# Mutating a minibinder against Facklamia pyridoxal kinase

Target, pyridoxal kinase from Facklamia: MKNILVVQDISCFGKCSTTVALPIISHFKLTASILPTAILSTHTGPDFPGYVMTDLSQHMRATIAHWKKLGLQFDAVYTGYLGNASHIDLLIEALPYLLKDQGLLFVDPVFADQGEFYAGFDASYVEAQSDLIAISDYLLPNYTEACLLTGQDFSHDDPSPLAIKSLLESLQAMGTKNAIVTGIHRGQEIGAVMLGQDQKVYQSFAPYVDQMFSGTGDVFASVFVGECMQEKILSAQAVLDQSVTFVYQAIQATLSDSDPINYGIHFEHVLNGLSSSQ

Starting binder, 70 residues: GYTEAEIRAEIRRLRRAVYRAYFLRARGRRRSRDAFRAELRRYEEFYRTTPLSPGDRRQMEELLRRFRAQ

Predicted starting complex, target first:
């Protein structure tokens, strides 16, 4: 059974980060192991003022050292929220020892959205992320992050097909084998675009729901990782379609009840759609 | 003229570069071996030419000792 190392925070309430990654990865019949970067009462968004956070840099260092001593290795490393540049340093130093020779590195570089850095992140953080990206097999930024990583101007207008292709090529030129950009608007649709290591462009779109949902990027990335790590790998187009469609279905499930939408999307209701029947 | 903050930032960059190259070499690519040696030389040159605090000196020496036989 393949073992996936999930490197991101634990947000205790709300469905994001580790609380999304573990159940989704487990549904794919993969083992999810955790290297937590921080423990938070909730996510850091504006819906939860006064959140509590404990940095886990010291614990991460000790945990990595213990795993190296035991000779433990992983079939993939999936990085999400990394609280500061020192977490990235620790991870880059650990990868030669912890990732199997044929193992895959998935980087979701969580630091910005809606044209703006998240609080506490800046250009120096982007530099450190770029060093991790340079050795990744898969890179999964949102549109804002892609623009910031490549030095391209962010716009709230829908990007043209040529702008999308240029953005993907610039991301791949950073060293990642496969570049994926999420949160791409196209008329009444939203989706993801990909430039594969085969040098082909793939795209997938679903109807756009104009509300602010939490955890959609984490759900997308977790499904994408789970699909890529299956023994019988689907085509790149199929992986992208299933990841985009799953997020849309989870959003639809969320809208079908009265729960607050900022507590995360109801991916739990639609997990069975990810079974081997696809 | 580097400040102490600039020295620490450069040590972090050089350290990441060495480990990135080591990671790529460890995955069995012979052409990556020259890249690793080049990064290690840049790291060692900075160690030799930069006025370092005792703590920074020990940190840089630890990496050099780790990769001595590489």

The site combines a hydrophobic patch (target Ile92, Leu95, Pro96, Tyr97, Leu99 and Ile135), acidic side chains (Asp89, Glu93, Glu127 and Asp131) and a loop spanning residues 99 to 103. The binder faces it with helix 1. Lys68 and all residues numbered above 70 are the target's, and the rest are the binder's.

All structures and outcomes here are computed, and none has been confirmed by experiment. Each variant is built on and compared with the parent, the best design so far.

## Phe23Arg and Met60Phe

Should this variant bind the target worse than the parent?

Prediction: Yes, far worse. Phe23 lies against target Leu95, Pro96, Leu99 and Ile135. In an altered pose, arginine instead forms a salt bridge with Asp137 and hydrogen bonds to the Gly103 and Ile135 backbone, probably a poor trade for hydrophobic contact. Position 60, in helix 3, makes no lasting contact either way.

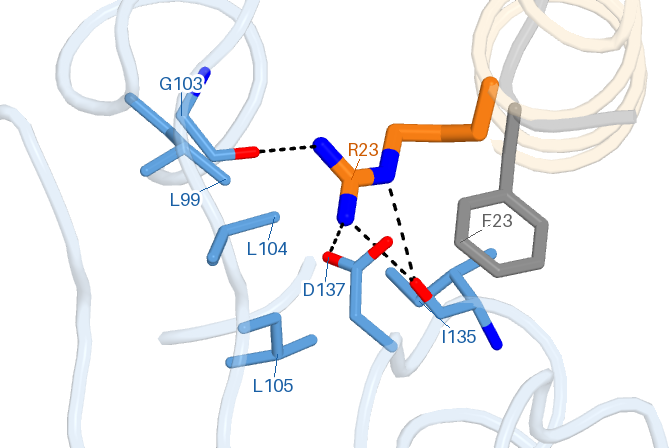
Phe23Arg near target Leu99, Ile135 and Asp137, with the old binder overlaid on the new pose (old side chain gray, new orange, target residues blue). Here and below, any dashes link polar atoms that lie close in one sampled model; the text goes by what most predictions agree on, which may be fewer bonds.

## Arg13Ser, Arg16Met and Tyr19Pro

Is binding preserved in this variant?

Prediction: No, it is greatly reduced, and the binder cannot be placed reliably. In the parent, Arg13 pairs with target Glu127, Arg16 bridges Asp89 and Asp131, and Tyr19 rests on Ile92 and Glu93. Losing the charges could hurt, as could proline, which tends to break helices.

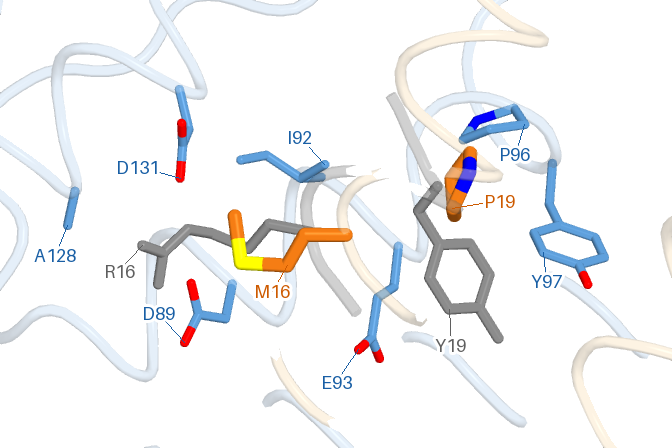
Arg16Met and Tyr19Pro with target Asp89, Ile92, Glu93 and Asp131.

## Arg12Asn, Arg15Asn and Phe23Tyr

How do these mutations change binding?

Prediction: They erode it. Short, neutral asparagines only graze target Asp89 and Glu93, where the arginines form salt bridges, although binder Arg66 now pairs with Glu93. Tyr23 keeps the hydrophobic contacts of Phe23. The lost bridges are a plausible cause, but the added hydroxyl may also contribute.

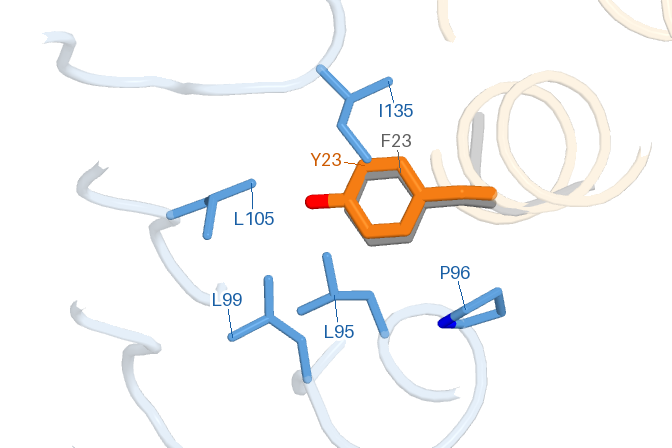
Phe23Tyr with target Leu95, Pro96, Leu99 and Ile135.

## Arg66Glu and Gln70Phe

What is the expected affinity change?

Prediction: An increase, and this variant becomes the parent. Arg66, in helix 3, sits near the like charge of target Lys68, so glutamate may relieve repulsion. Neither Glu66 nor the terminal Phe70 holds a steady contact here, and their contributions cannot be separated.

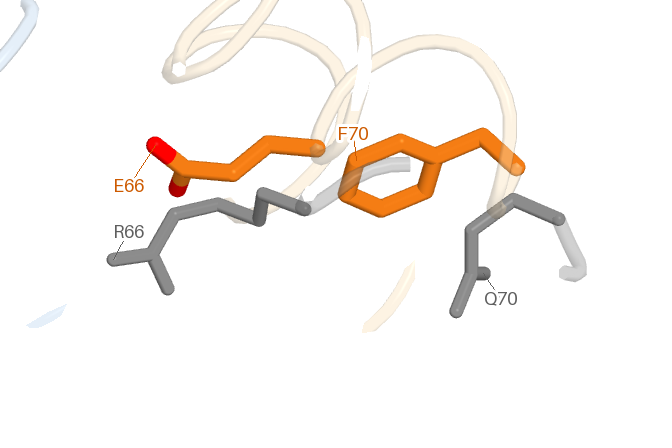
Arg66Glu and Gln70Phe, with the old binder overlaid on the new pose and no target residue near enough to draw.

## Phe23Tyr, Ala26Ser and Arg27Leu

Should we expect weaker binding than the parent's?

Prediction: Yes, much weaker. Arg27 hydrogen-bonds to the target loop backbone at Leu99 and Lys100, which a leucine side chain cannot do, and Leu27 only brushes Asp101. Ser26 loses alanine's faint contact with Asp101, while Tyr23 retains the ring's contacts. Releasing the loop may explain much of the drop.

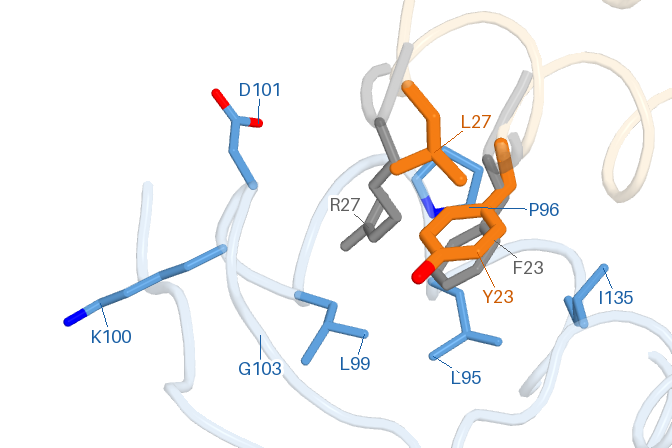
Phe23Tyr and Arg27Leu with target Pro96, Leu99, Lys100 and Asp101.

## Arg13His and Leu24Phe

Does binding survive these mutations?

Prediction: It falls sharply, leaving the binder's position uncertain. Histidine, shorter and mostly neutral, is a poor substitute for Arg13 in its salt bridge with target Glu127. Phenylalanine adds bulk where Leu24 meets Ile135. Without a dependable structure, the cause stays open.

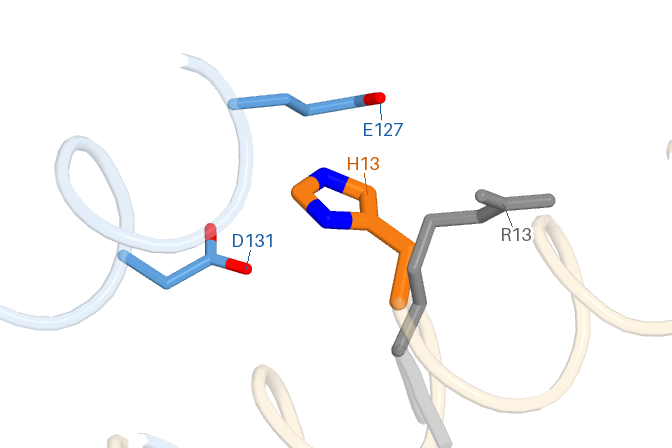
Arg13His with target Glu127 and Asp131.

## Tyr19Met and Arg20Lys

What do these mutations do to binding?

Prediction: They weaken it. Met19 keeps tyrosine's contacts with target Ile92 and Glu93 and adds Pro96. Lys20, like arginine, pairs with Asp131 and lies against Ile135. The contacts do not explain the loss, though the flat ring and guanidinium group may fit more snugly than their replacements.

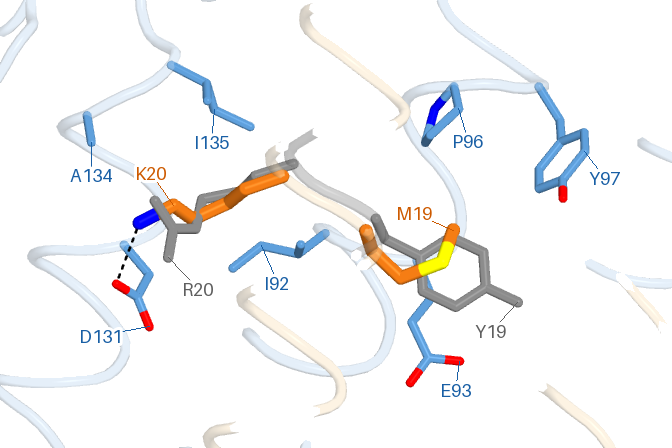
Tyr19Met and Arg20Lys with target Ile92, Glu93, Asp131 and Ile135.

## Arg15Lys, Arg16Met and Ala26His

How is affinity expected to change?

Prediction: A large decrease. Met16 still touches target Asp89 and Ile92 but, being uncharged, loses arginine's salt bridges to Asp89 and Asp131. Lys15 lets go of Glu93, and His26, like alanine, only grazes Asp101. New bonds from binder Tyr19 to Glu93 and from Arg29 to Ile135 and Asp137 apparently cannot compensate.

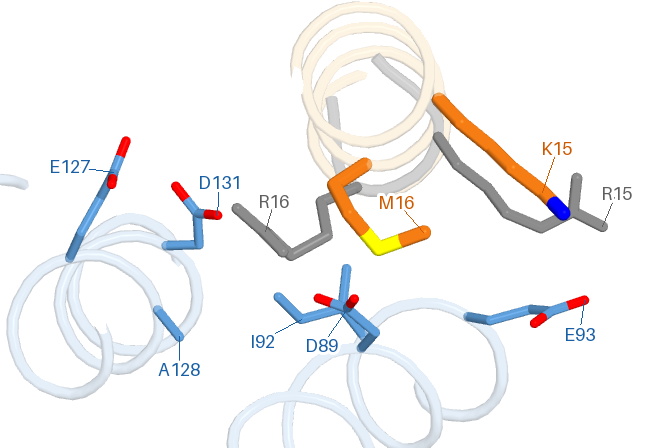
Arg15Lys and Arg16Met with target Asp89, Ile92, Glu93 and Asp131.

## Leu24Trp, Ala26Lys and Leu64Arg

Should this variant bind worse than the parent?

Prediction: No, it should bind better, and it becomes the parent, keeping Glu66 and Phe70. Trp24 offers target Ile135 a broader surface than leucine does. Where Ala26 only skims Asp101, the longer lysine lies against Pro96 and hydrogen-bonds to its backbone. Position 64 stays off the interface. Either contact could help, but no mutation is tested alone.

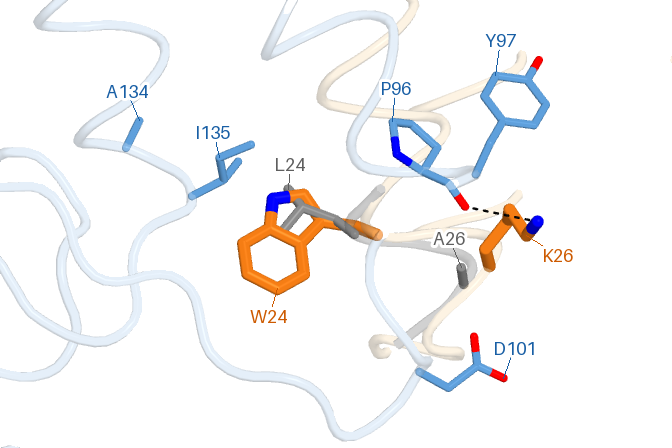
Leu24Trp and Ala26Lys with target Pro96, Asp101 and Ile135.

## Arg20Lys and Arg27Asp

Is binding preserved here?

Prediction: No, it is strongly reduced. Lys20 again keeps the contacts with target Asp131 and Ile135. Asp27 loses arginine's hydrogen bonds to the backbone of Lys100, Asp101 and Gly103, and brings a negative charge near Asp101. That is the more visible damage, though Lys20 may share the blame.

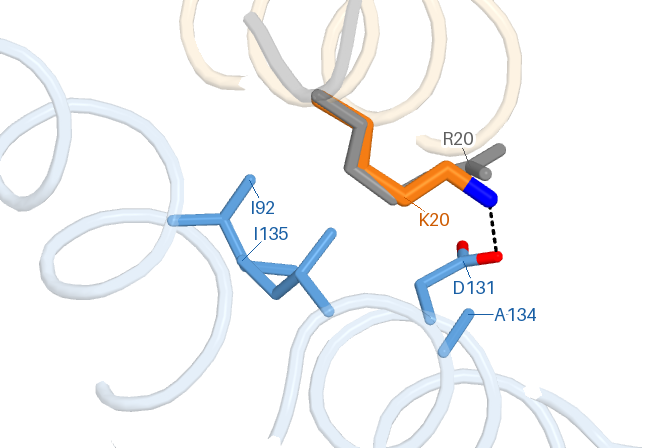
Arg20Lys with target Asp131 and Ile135.

## Arg15Lys and Tyr22Leu

How does this pair change binding?

Prediction: It erodes binding severely. Lys15 keeps the salt bridge with target Glu93. Leu22 retains tyrosine's contact with Pro96 but loses Tyr97, which binder Phe70 now touches. These modest shifts hardly account for so large a drop.

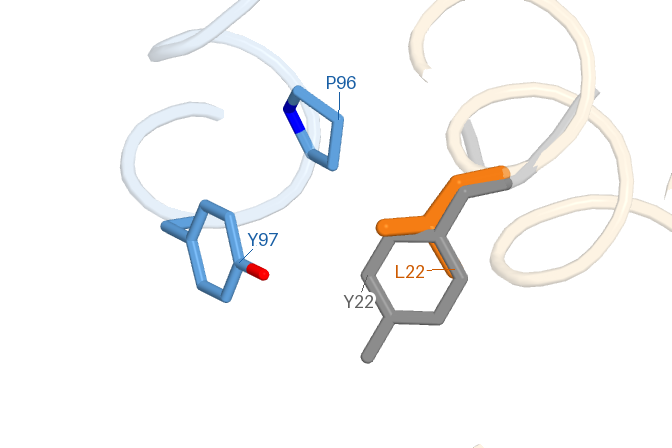
Tyr22Leu with target Pro96 and Tyr97.

## Tyr19Gln and Arg20Asn

What affinity change is expected?

Prediction: A large decrease, with no trustworthy placement of the binder. Glutamine removes the ring that covers target Ile92 and Glu93, and asparagine lacks the charge and length that Arg20 offers Asp131 and Ile135. The middle of helix 1 probably loses its hold.

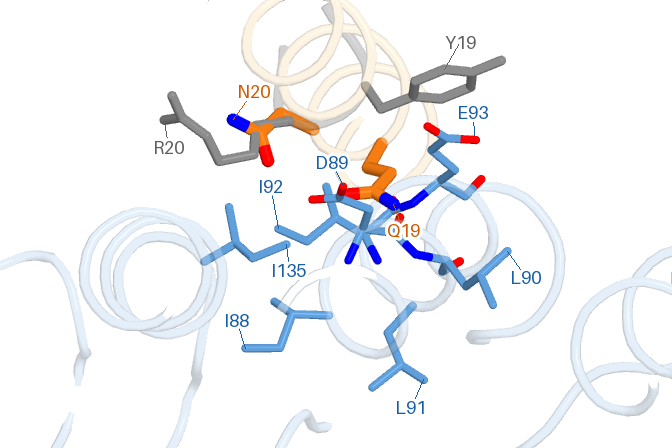
Tyr19Gln and Arg20Asn overlaid on the earlier design's pose, with target Ile92, Glu93 and Ile135.

## Arg15Lys and Arg30Pro

Should binding be worse than the parent's?

Prediction: No, about the same, so the parent stays. Lys15 maintains the salt bridge to target Glu93, suggesting that either positive side chain can serve. Position 30 lies in a loop without steady target contact, where proline is easier to accommodate. Binder Arg27 loses its close fit against Asp101 at no evident cost.

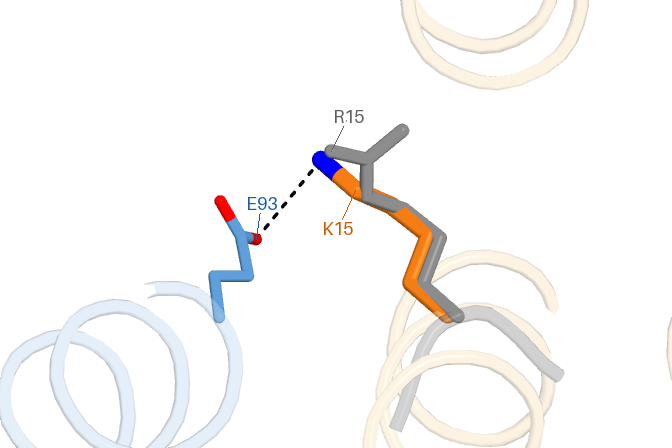
Arg15Lys with target Glu93.

## Tyr22Leu and Arg31Gly

Does this variant retain binding?

Prediction: Yes, essentially, and the parent is kept. This time Leu22 reaches both target Pro96 and Tyr97, as tyrosine does. Loop position 31 stays clear of the target, while binder Lys26 exchanges its Pro96 hydrogen bond for contact with Tyr97. Tyr22Leu and Arg15Lys are thus each tolerated beside a loop mutation yet fare badly together, for unclear reasons.

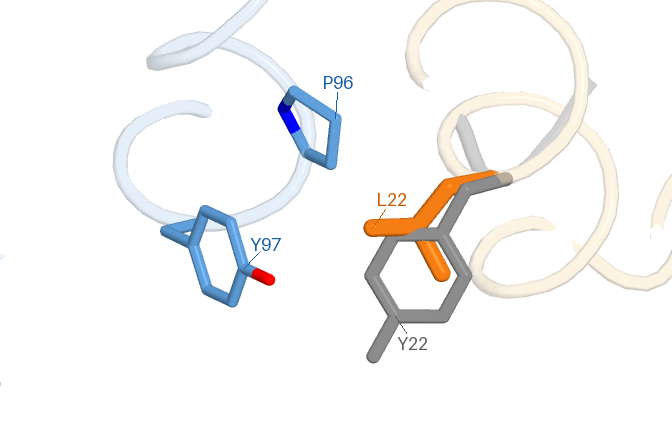
Tyr22Leu with target Pro96 and Tyr97.

## Arg15Leu and Phe67Leu

What effect do these mutations have on binding?

Prediction: They weaken it greatly. Unlike arginine or lysine, Leu15 cannot pair with target Glu93, and that contact disappears. In helix 3, Leu67 loses phenylalanine's light touch on Tyr97. The missing salt bridge is a likely factor, though the smaller residue at 67 could also matter.

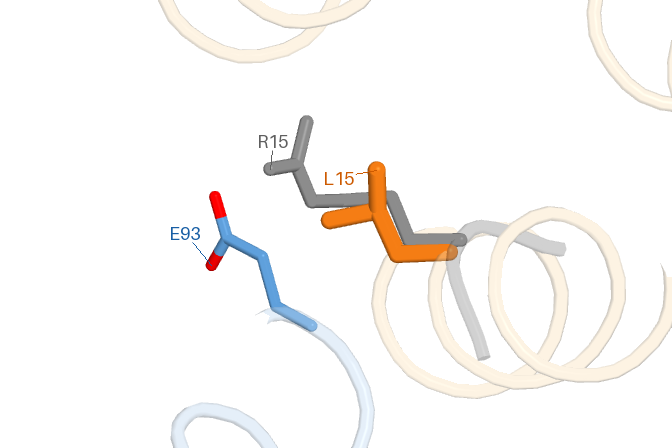
Arg15Leu with target Glu93.

## Arg16Lys and Glu66Tyr

What is the expected change in affinity?

Prediction: A large decrease. Lys16 still bridges target Asp89 and Asp131 but loses contact with Ala128. Glu66 hydrogen-bonds to Tyr97 in this parent, whereas Tyr66 merely leans on it. Binder Arg13 also loses Glu127, and Arg27 trades its Lys100 hydrogen bond for a salt bridge with Asp137, near the like-charged Lys177. Despite a new Lys26 bridge to Asp101, this rearrangement appears costly.

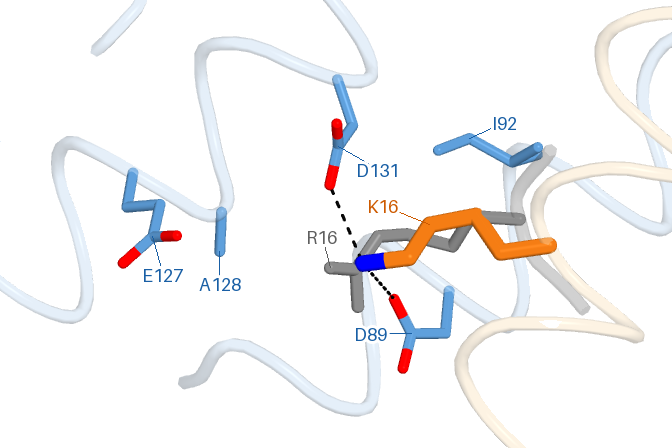
Arg16Lys with target Asp89, Ile92, Ala128 and Asp131.

## Tyr19Leu, Phe23Arg and Trp24Ala

Should this variant bind less well than the parent?

Prediction: Yes, far less well, and its position on the target is uncertain. The mutations remove the rings covering target Ile92, Leu95, Pro96, Leu99 and Ile135, and again put a charge at position 23. Little may remain to seat the helix on the hydrophobic patch.

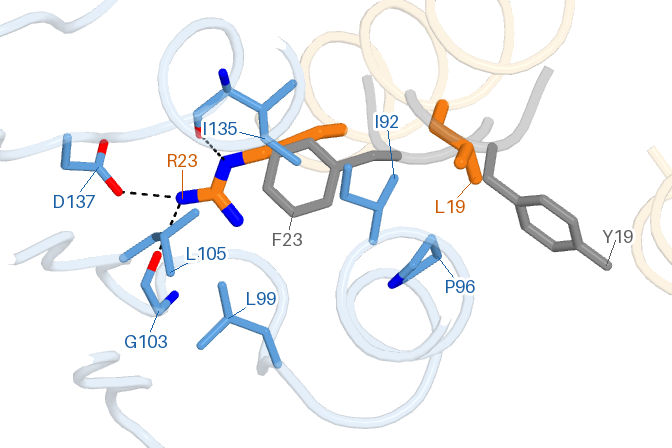
Tyr19Leu and Phe23Arg with target Ile92, Pro96, Leu99 and Ile135.

## What this target wants from a binder

The best design carries Leu24Trp, Ala26Lys, Leu64Arg, Arg66Glu and Gln70Phe. It is predicted to bind better than the start, with a confidently modelled interface.

Final binder: GYTEAEIRAEIRRLRRAVYRAYFWRKRGRRRSRDAFRAELRRYEEFYRTTPLSPGDRRQMEELRREFRAF

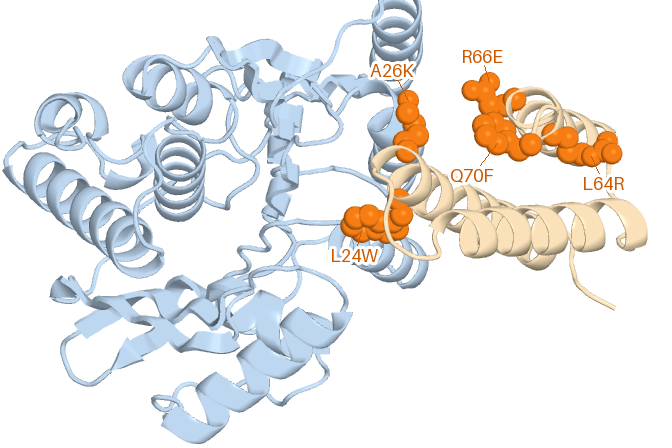
The final complex, with the target pale blue, the binder pale orange and side chains that differ from the start as orange spheres.

The predictions favor long, positive side chains along helix 1 facing the target's acids: Arg12 at Asp89, Arg13 at Glu127, Arg15 at Glu93, Arg16 between Asp89 and Asp131, and Arg20 at Asp131. Lysine can serve at 15, but every variant with lysine at 16 or 20 fares worse.

Over the hydrophobic patch they favor aromatic rings: Tyr19 on Ile92, Phe23 among Leu95, Pro96, Leu99 and Ile135, and Trp24 on Ile135. Position 22 takes tyrosine or, in some settings, leucine. Arg27 and Lys26 supply hydrogen bonds to the target backbone, and Glu66 avoids a like charge near Lys68 while bonding to Tyr97.

Since mutations always come in groups, individual preferences remain inferences. The predictions argue against neutralizing the interface arginines, putting a charge at 23, placing leucine or aspartate at 27, and assuming that mutations tolerated separately will be tolerated together.